User: An exposed loop leucine sits at the heart of this site on bacterial ribonuclease HII, facing a 75-residue minibinder.

Target: MTSSIELADIYRNYKFIAGTDEVGRGALAGDVIAAAVILDDEELILGLSDSKKLSPNKRDFLYDIILEKALNVSIGRASVSEIDKLNILQASLLAMERAVNSLNIVPGYVLADGIHLPDWNHKSHAIIKGDQKVACISAASIVAKVFRDREIAKINSLYPQFDFCANKGYPTQKHLKALAHYGPCPIHRISFSPVSKSLKI

Starting binder: MSERRRRLREAARAILEARGLDEIFEAYGEDFVRRMEEAVEKGGFTEEEAIQMLASDLEDHSDELEFLAERIRRR

In silico complex, binder last:
């Protein structure tokens, strides 16, 4: 865990600090989505510290503010096929790498949520629970979550039997029952145990 | 000025002054009050929740706020 003194040194010594986080690791269906955000250090955005506790409407409100006020926002993804080829950890790191490398502003330092970093040439640090502790990581978490939820909602009409609008691809009891009854659809991660087991039923 | 805006301004001032961050209120207080007002009117926040946004950020993102305060003092 980075101390407050260490973060202050990063802010003092580097320009264009990017935060990155991913969403969707625990889902049975859909892509892993990561975001990267460079905040404007003269444009404070309130409410970022509670990002995981926000209702959908409150999260959408903050999403719009982040897009308006941030210096740069980008998205990276790892597809279902990439998740199945690699594994969920490596797919998550790939999504974050793609998000950071898609920034129009080259970051001077990258702060990533979690304990692992992509294998990249950026000056960077992983921050355990960084989405609660570091404003730019919190912003990335909101952006990734809103983006992924909207993409999954668009797919719901193609596969309404799974009710992706409600479960966002996550293994609710209703989702698992639908999976057992209908078998997987094209966006199900066949490498995940509940999905592969539904092929044998 | 509406009563809601006045209450939000008073709360924001009190929270920042309690932490010795008066410079941030002087530089950004109207922007914070506007954002809190928008959160209540458009974002589905109660006034208490909007005030808590600032308090939570001070607790969890204090390094960012202290750095901003240092920059304001150097202007």

How are the designs judged?

Advisor: Every binding verdict rests on computed structures and their computed ranking, with nothing measured. Each design is compared with the parent, the best so far. Substituted residues are the binder's, and their contact partners are the target's.

User: Ile24, in helix 2, has no consistent target contact. After Ile24 to Leu, how well does the design bind?

Advisor: About as well as before, by prediction, though its placement on the target is uncertain. Ile24 stays.

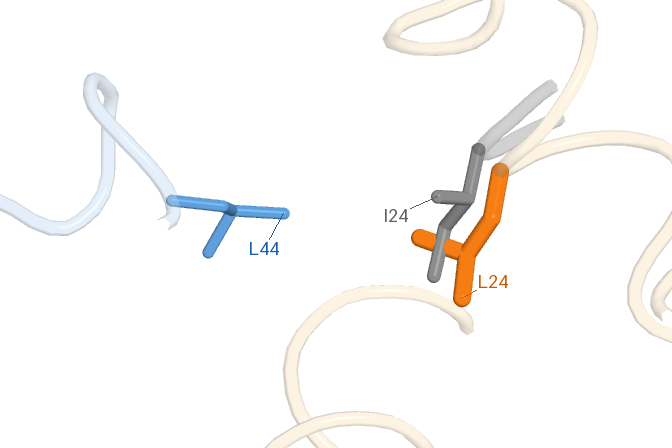
Ile24 to Leu near target Leu44, with the old side chain gray, the new orange and target residues blue. These views use one predicted model apiece and draw its polar contacts as dashes; the text counts only contacts that most of the models share.

User: Arg35, in helix 2, pairs with Glu43 and hydrogen-bonds to Leu44's backbone, close to Lys69. What is your verdict on Arg35 to Gln?

Advisor: Very favourable; predicted binding rises sharply, making this the parent. Glutamine hydrogen-bonds to the backbones of Leu44 and Leu46 and lies against Leu46, the central leucine. Removing the positive charge probably also relieves repulsion from target Lys69, which now pairs with binder Asp31.

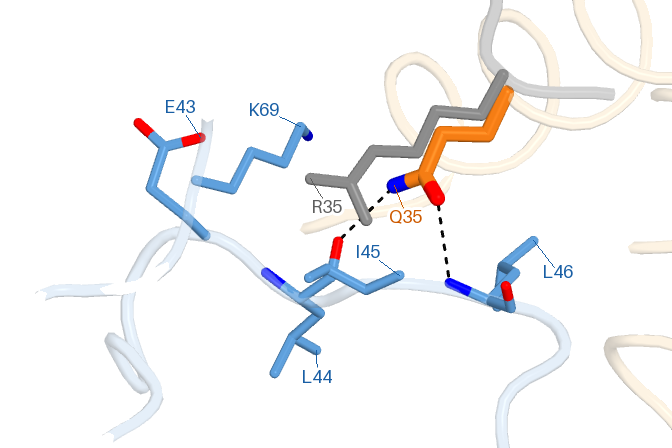
Arg35 to Gln, with target Glu43, Leu44, Leu46 and Lys69.

User: Asp63, in helix 4, grazes Leu7, Ala8 and Tyr11. Is Asp63 to Val worth it?

Advisor: Probably, yes. A gain is predicted, and it carries forward. Valine settles against Ser4, Leu7, Ala8 and Tyr11, a largely nonpolar helix face that likely suits it better than a carboxylate.

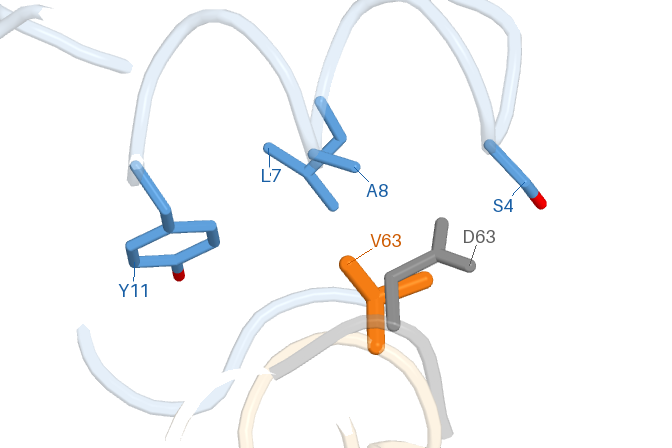
Asp63 to Val, with target Ser4, Leu7, Ala8 and Tyr11.

User: Neighbouring Glu64 touches Tyr11 and Ala135, hydrogen-bonding to both. Does Glu64 to Pro strengthen binding?

Advisor: No; predicted binding roughly matches the parent, which stays. Proline keeps only a contact with Tyr11, suggesting those hydrogen bonds add little overall.

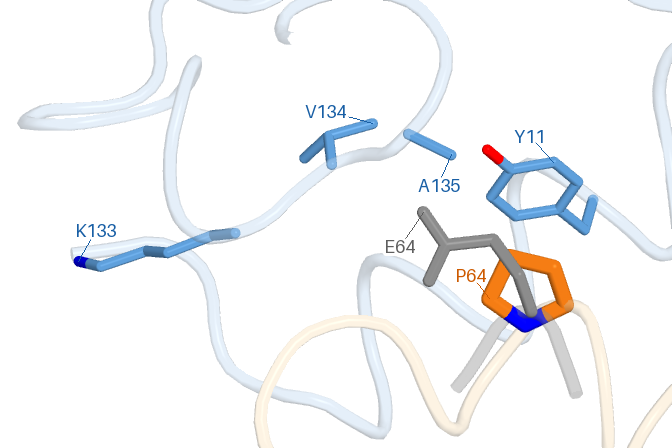
Glu64 to Pro, with target Tyr11 and Ala135.

User: Ala39, in helix 2, rests against Phe61. How does binding fare after Ala39 to Phe?

Advisor: It is predicted to weaken. The ring reaches Leu46, Phe61, Leu62 and Ile65, but binder Glu38 loses Phe61 and binder Met53 loses Leu46. Its bulk may displace its neighbours.

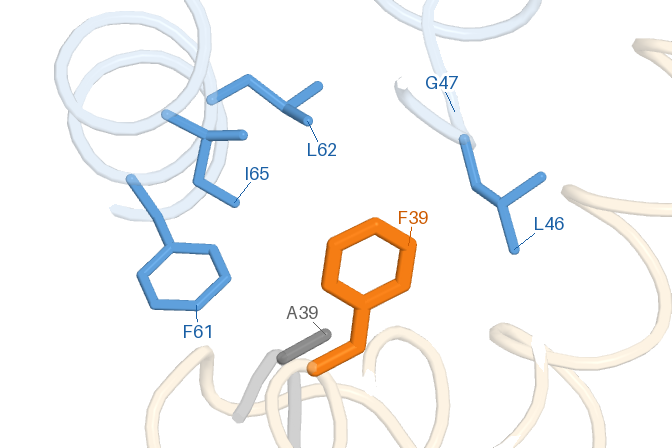
Ala39 to Phe, with target Leu46, Phe61, Leu62 and Ile65.

User: Met53, in helix 3, lies against Leu46 and Gly47. Your verdict on Met53 to Arg?

Advisor: Unfavourable; modelled binding goes down. Arginine keeps only Gly47, and binder Leu54 also loses Leu46. A charged group probably covers this nonpolar spot poorly.

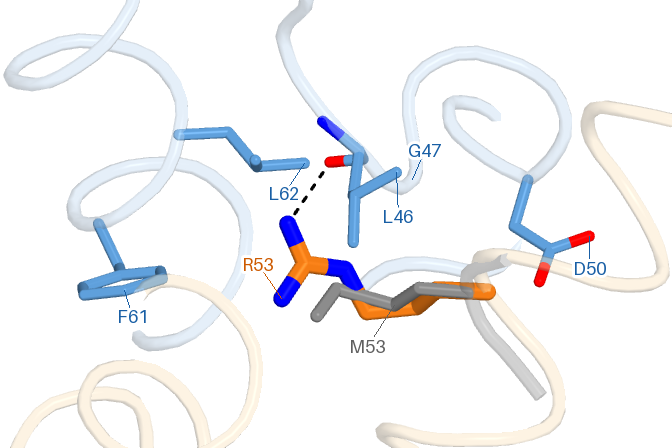
Met53 to Arg, with target Leu46, Gly47 and Asp50.

User: Is Met53 to Tyr worthwhile at that same spot?

Advisor: Probably not; binding is predicted to fall steeply. Tyrosine touches target Gly47 and Leu54 but misses Leu46, while binder Ser56 and His61 lose hydrogen bonds. Both replacements abandon Leu46, suggesting that flexible, nonpolar methionine fits it better.

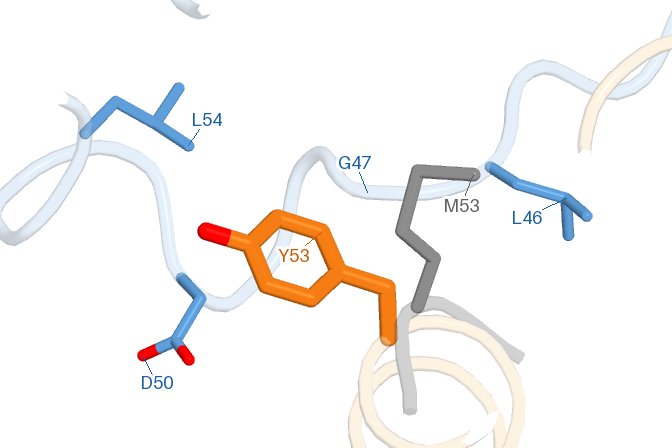
Met53 to Tyr, with target Leu46, Gly47 and Leu54.

User: His61, in a loop, nestles among Leu48, Ser49, Lys133, Val134 and Ala135, hydrogen-bonding to Ser138 and Gln132's backbone. Does His61 to Asn bring stronger binding?

Advisor: No, predicted binding weakens. Asparagine touches Ser49 and Ala135 and bonds to Val134's backbone, but probably fills this niche less completely, and histidine's hydrogen bonds are gone.

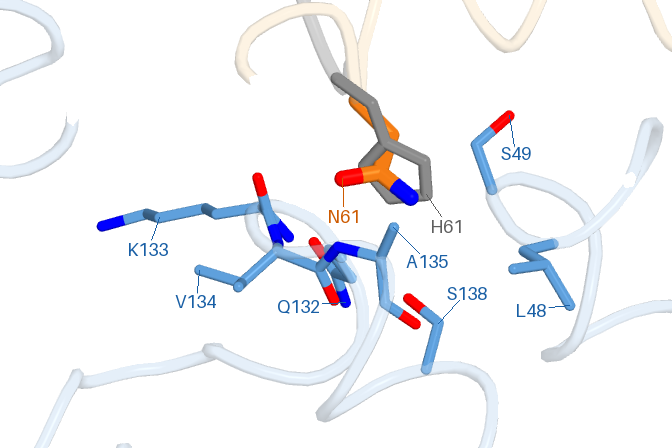
His61 to Asn, with target Ser49, Gln132, Val134, Ala135 and Ser138.

User: Met36, in helix 2, contacts Leu46. How well does the design bind after Met36 to Val?

Advisor: Much less well, by prediction. No reliable binding arrangement emerges, so any explanation is tentative: valine is shorter and less suited to helices.

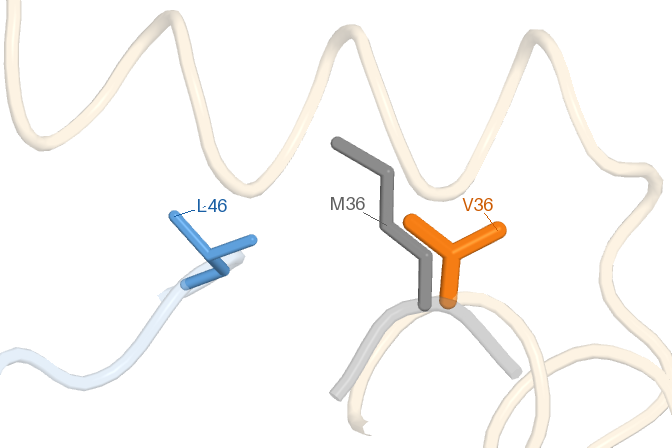
Met36 to Val, overlaid on the parent's pose, with target Leu46.

User: Arg75, at the binder's tail, just brushes Glu42. What verdict would you give Arg75 to Ser?

Advisor: Neutral; computed binding is flat, and Arg75 stays. Serine finds no lasting contact, but there is probably little to lose.

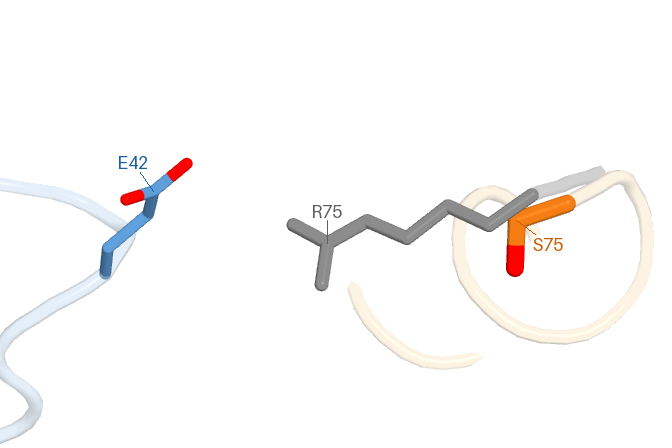
Arg75 to Ser, with target Glu42.

User: Back in the niche between target Leu48 and Ala135, is His61 to Leu worth making?

Advisor: Probably not; a large loss is predicted, and the binder cannot be placed with confidence. Together with asparagine, this suggests that the niche favours histidine's combination of a flat ring and polar nitrogens.

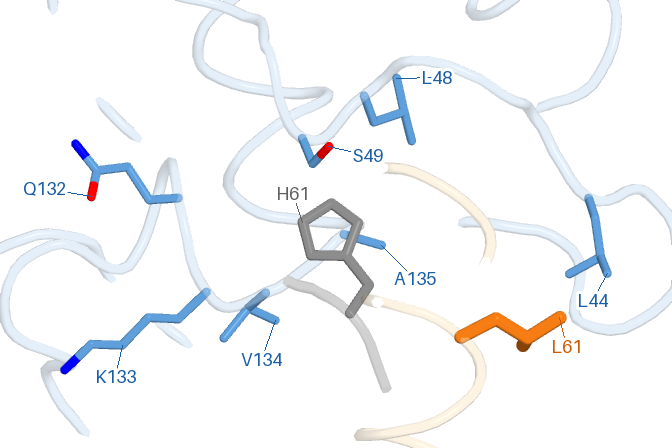
His61 to Leu, overlaid on the parent's pose, with target Leu48, Ser49, Gln132 and Ala135.

User: Gln35 hydrogen-bonds to the Leu44 and Leu46 backbones. Does Gln35 to Val improve on the parent?

Advisor: No, modelled binding weakens greatly. Valine still touches Leu46, but its side chain cannot hydrogen-bond, which likely explains much of the drop. Binder Asp31 also loses its salt bridge with Lys69.

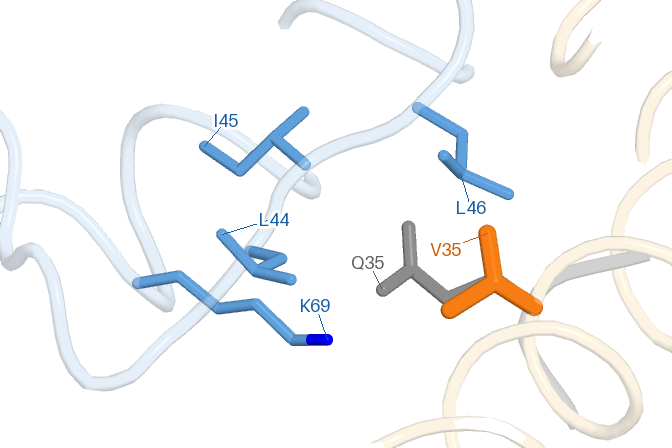
Gln35 to Val, with target Leu44, Leu46 and Lys69.

User: Gly44, in a binder loop, skims Asn57 and Lys58. How is binding after Gly44 to Leu?

Advisor: It is expected to be about the same, so glycine stays. Leucine meets Asn57 and Phe61, but losses elsewhere, including binder Arg71's salt bridge with Glu42, may offset that.

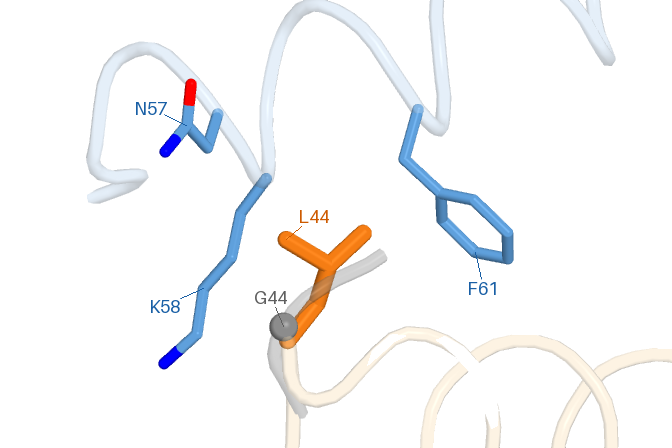
Gly44 to Leu, with target Asn57, Lys58 and Phe61.

User: Asp57, in helix 3, touches Leu46 and hydrogen-bonds along Gly47, Leu48 and Ser49. Your verdict on Asp57 to Thr?

Advisor: Very favourable; predicted binding climbs markedly, and this becomes the parent. Threonine contacts both Leu44 and Leu46 while keeping a bond to Gly47's backbone. Nearby contacts shift: binder Asp60 now bonds to Ser49, and binder Met36 leaves Leu46. Adding nonpolar contact and avoiding a partly buried charge may outweigh the lost hydrogen bonds.

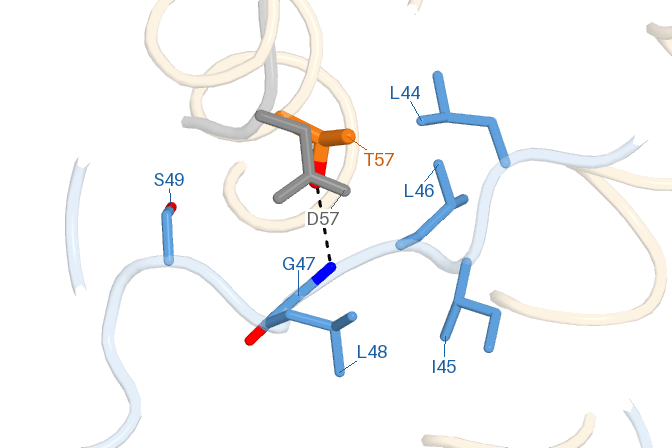
Asp57 to Thr, with target Leu44, Leu46, Gly47 and Ser49.

User: Glu38, in helix 2, leans on Phe61. Is Glu38 to Ser worth it?

Advisor: Not for binding; no change is expected, and Glu38 stays. Serine still touches Phe61, so the longer, charged side chain seems dispensable.

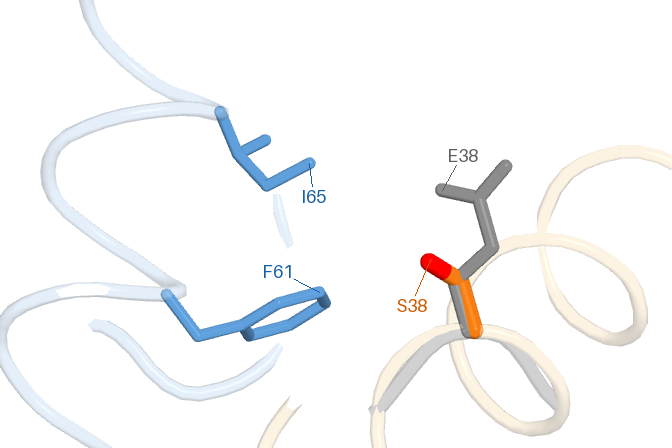
Glu38 to Ser, with target Phe61 and Ile65.

User: Gln35 still holds the Leu44 and Leu46 backbones. Does Gln35 to Glu tighten binding?

Advisor: No, binding is predicted to weaken. Glutamate touches Ile45 and Leu46, keeps the Leu46 bond and forms a salt bridge with Lys69, but loses the Leu44 bond. Glutamine's ability to donate a hydrogen bond probably matters more than the added charge pair.

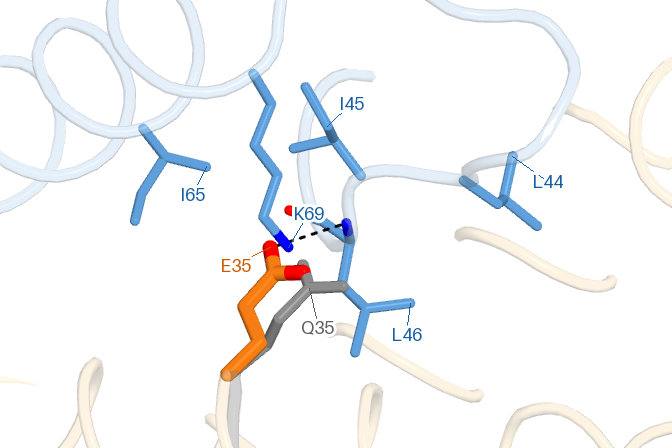
Gln35 to Glu, with target Leu44, Ile45, Leu46 and Lys69.

User: Tyr28, in helix 2, hydrogen-bonds to Glu42's backbone. After Tyr28 to Arg, how well does the design bind?

Advisor: About as well as the parent, by prediction. Arginine keeps that bond and adds a salt bridge with Glu42, perhaps too exposed to water to help. Tyr28 stays.

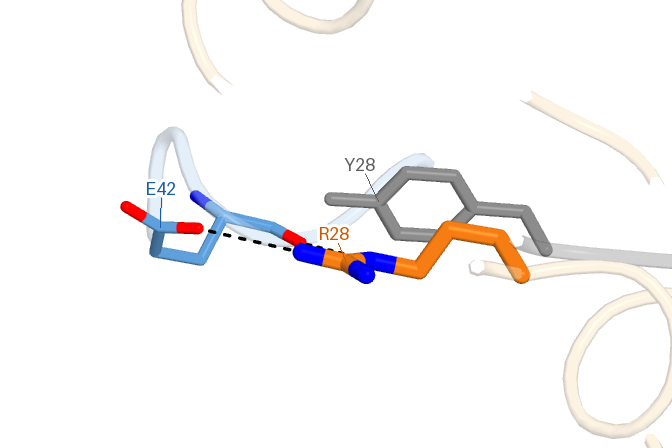
Tyr28 to Arg, with target Glu42.

User: Which design ranks highest overall?

Advisor: The one combining Arg35 to Gln, Asp63 to Val and Asp57 to Thr. It is predicted to bind far better than the start, with a confidently modelled interface.

Its sequence: MSERRRRLREAARAILEARGLDEIFEAYGEDFVRQMEEAVEKGGFTEEEAIQMLASTLEDHSVELEFLAERIRRR

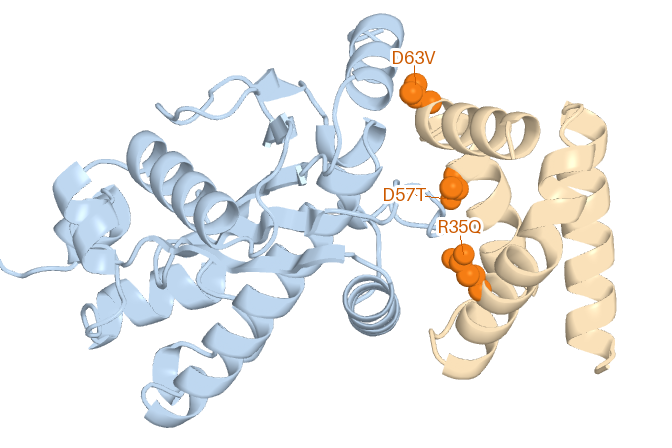
The final complex, with the target pale blue, the binder pale orange and side chains that differ from the start as orange spheres.

User: What does this target want from a binder?

Advisor: The predictions favour covering target Leu44 and Leu46 while hydrogen-bonding to their loop's backbone through neutral side chains. On the binder, that means an amide at Gln35, small and partly nonpolar Thr57, and flexible methionines at 53 and, more tentatively, 36. They also favour His61's polar ring between the target loops, nonpolar Val63 against the helix bearing target Tyr11, and small Ala39 beside target Phe61.

They disfavour charge at binder positions 35, 53, 57 and 63, aromatic bulk at 39 or 53, valine at 35 or 36, and asparagine or leucine at 61. Extra contacts or salt bridges at the rim, as at binder positions 28 and 44, bring no predicted gain.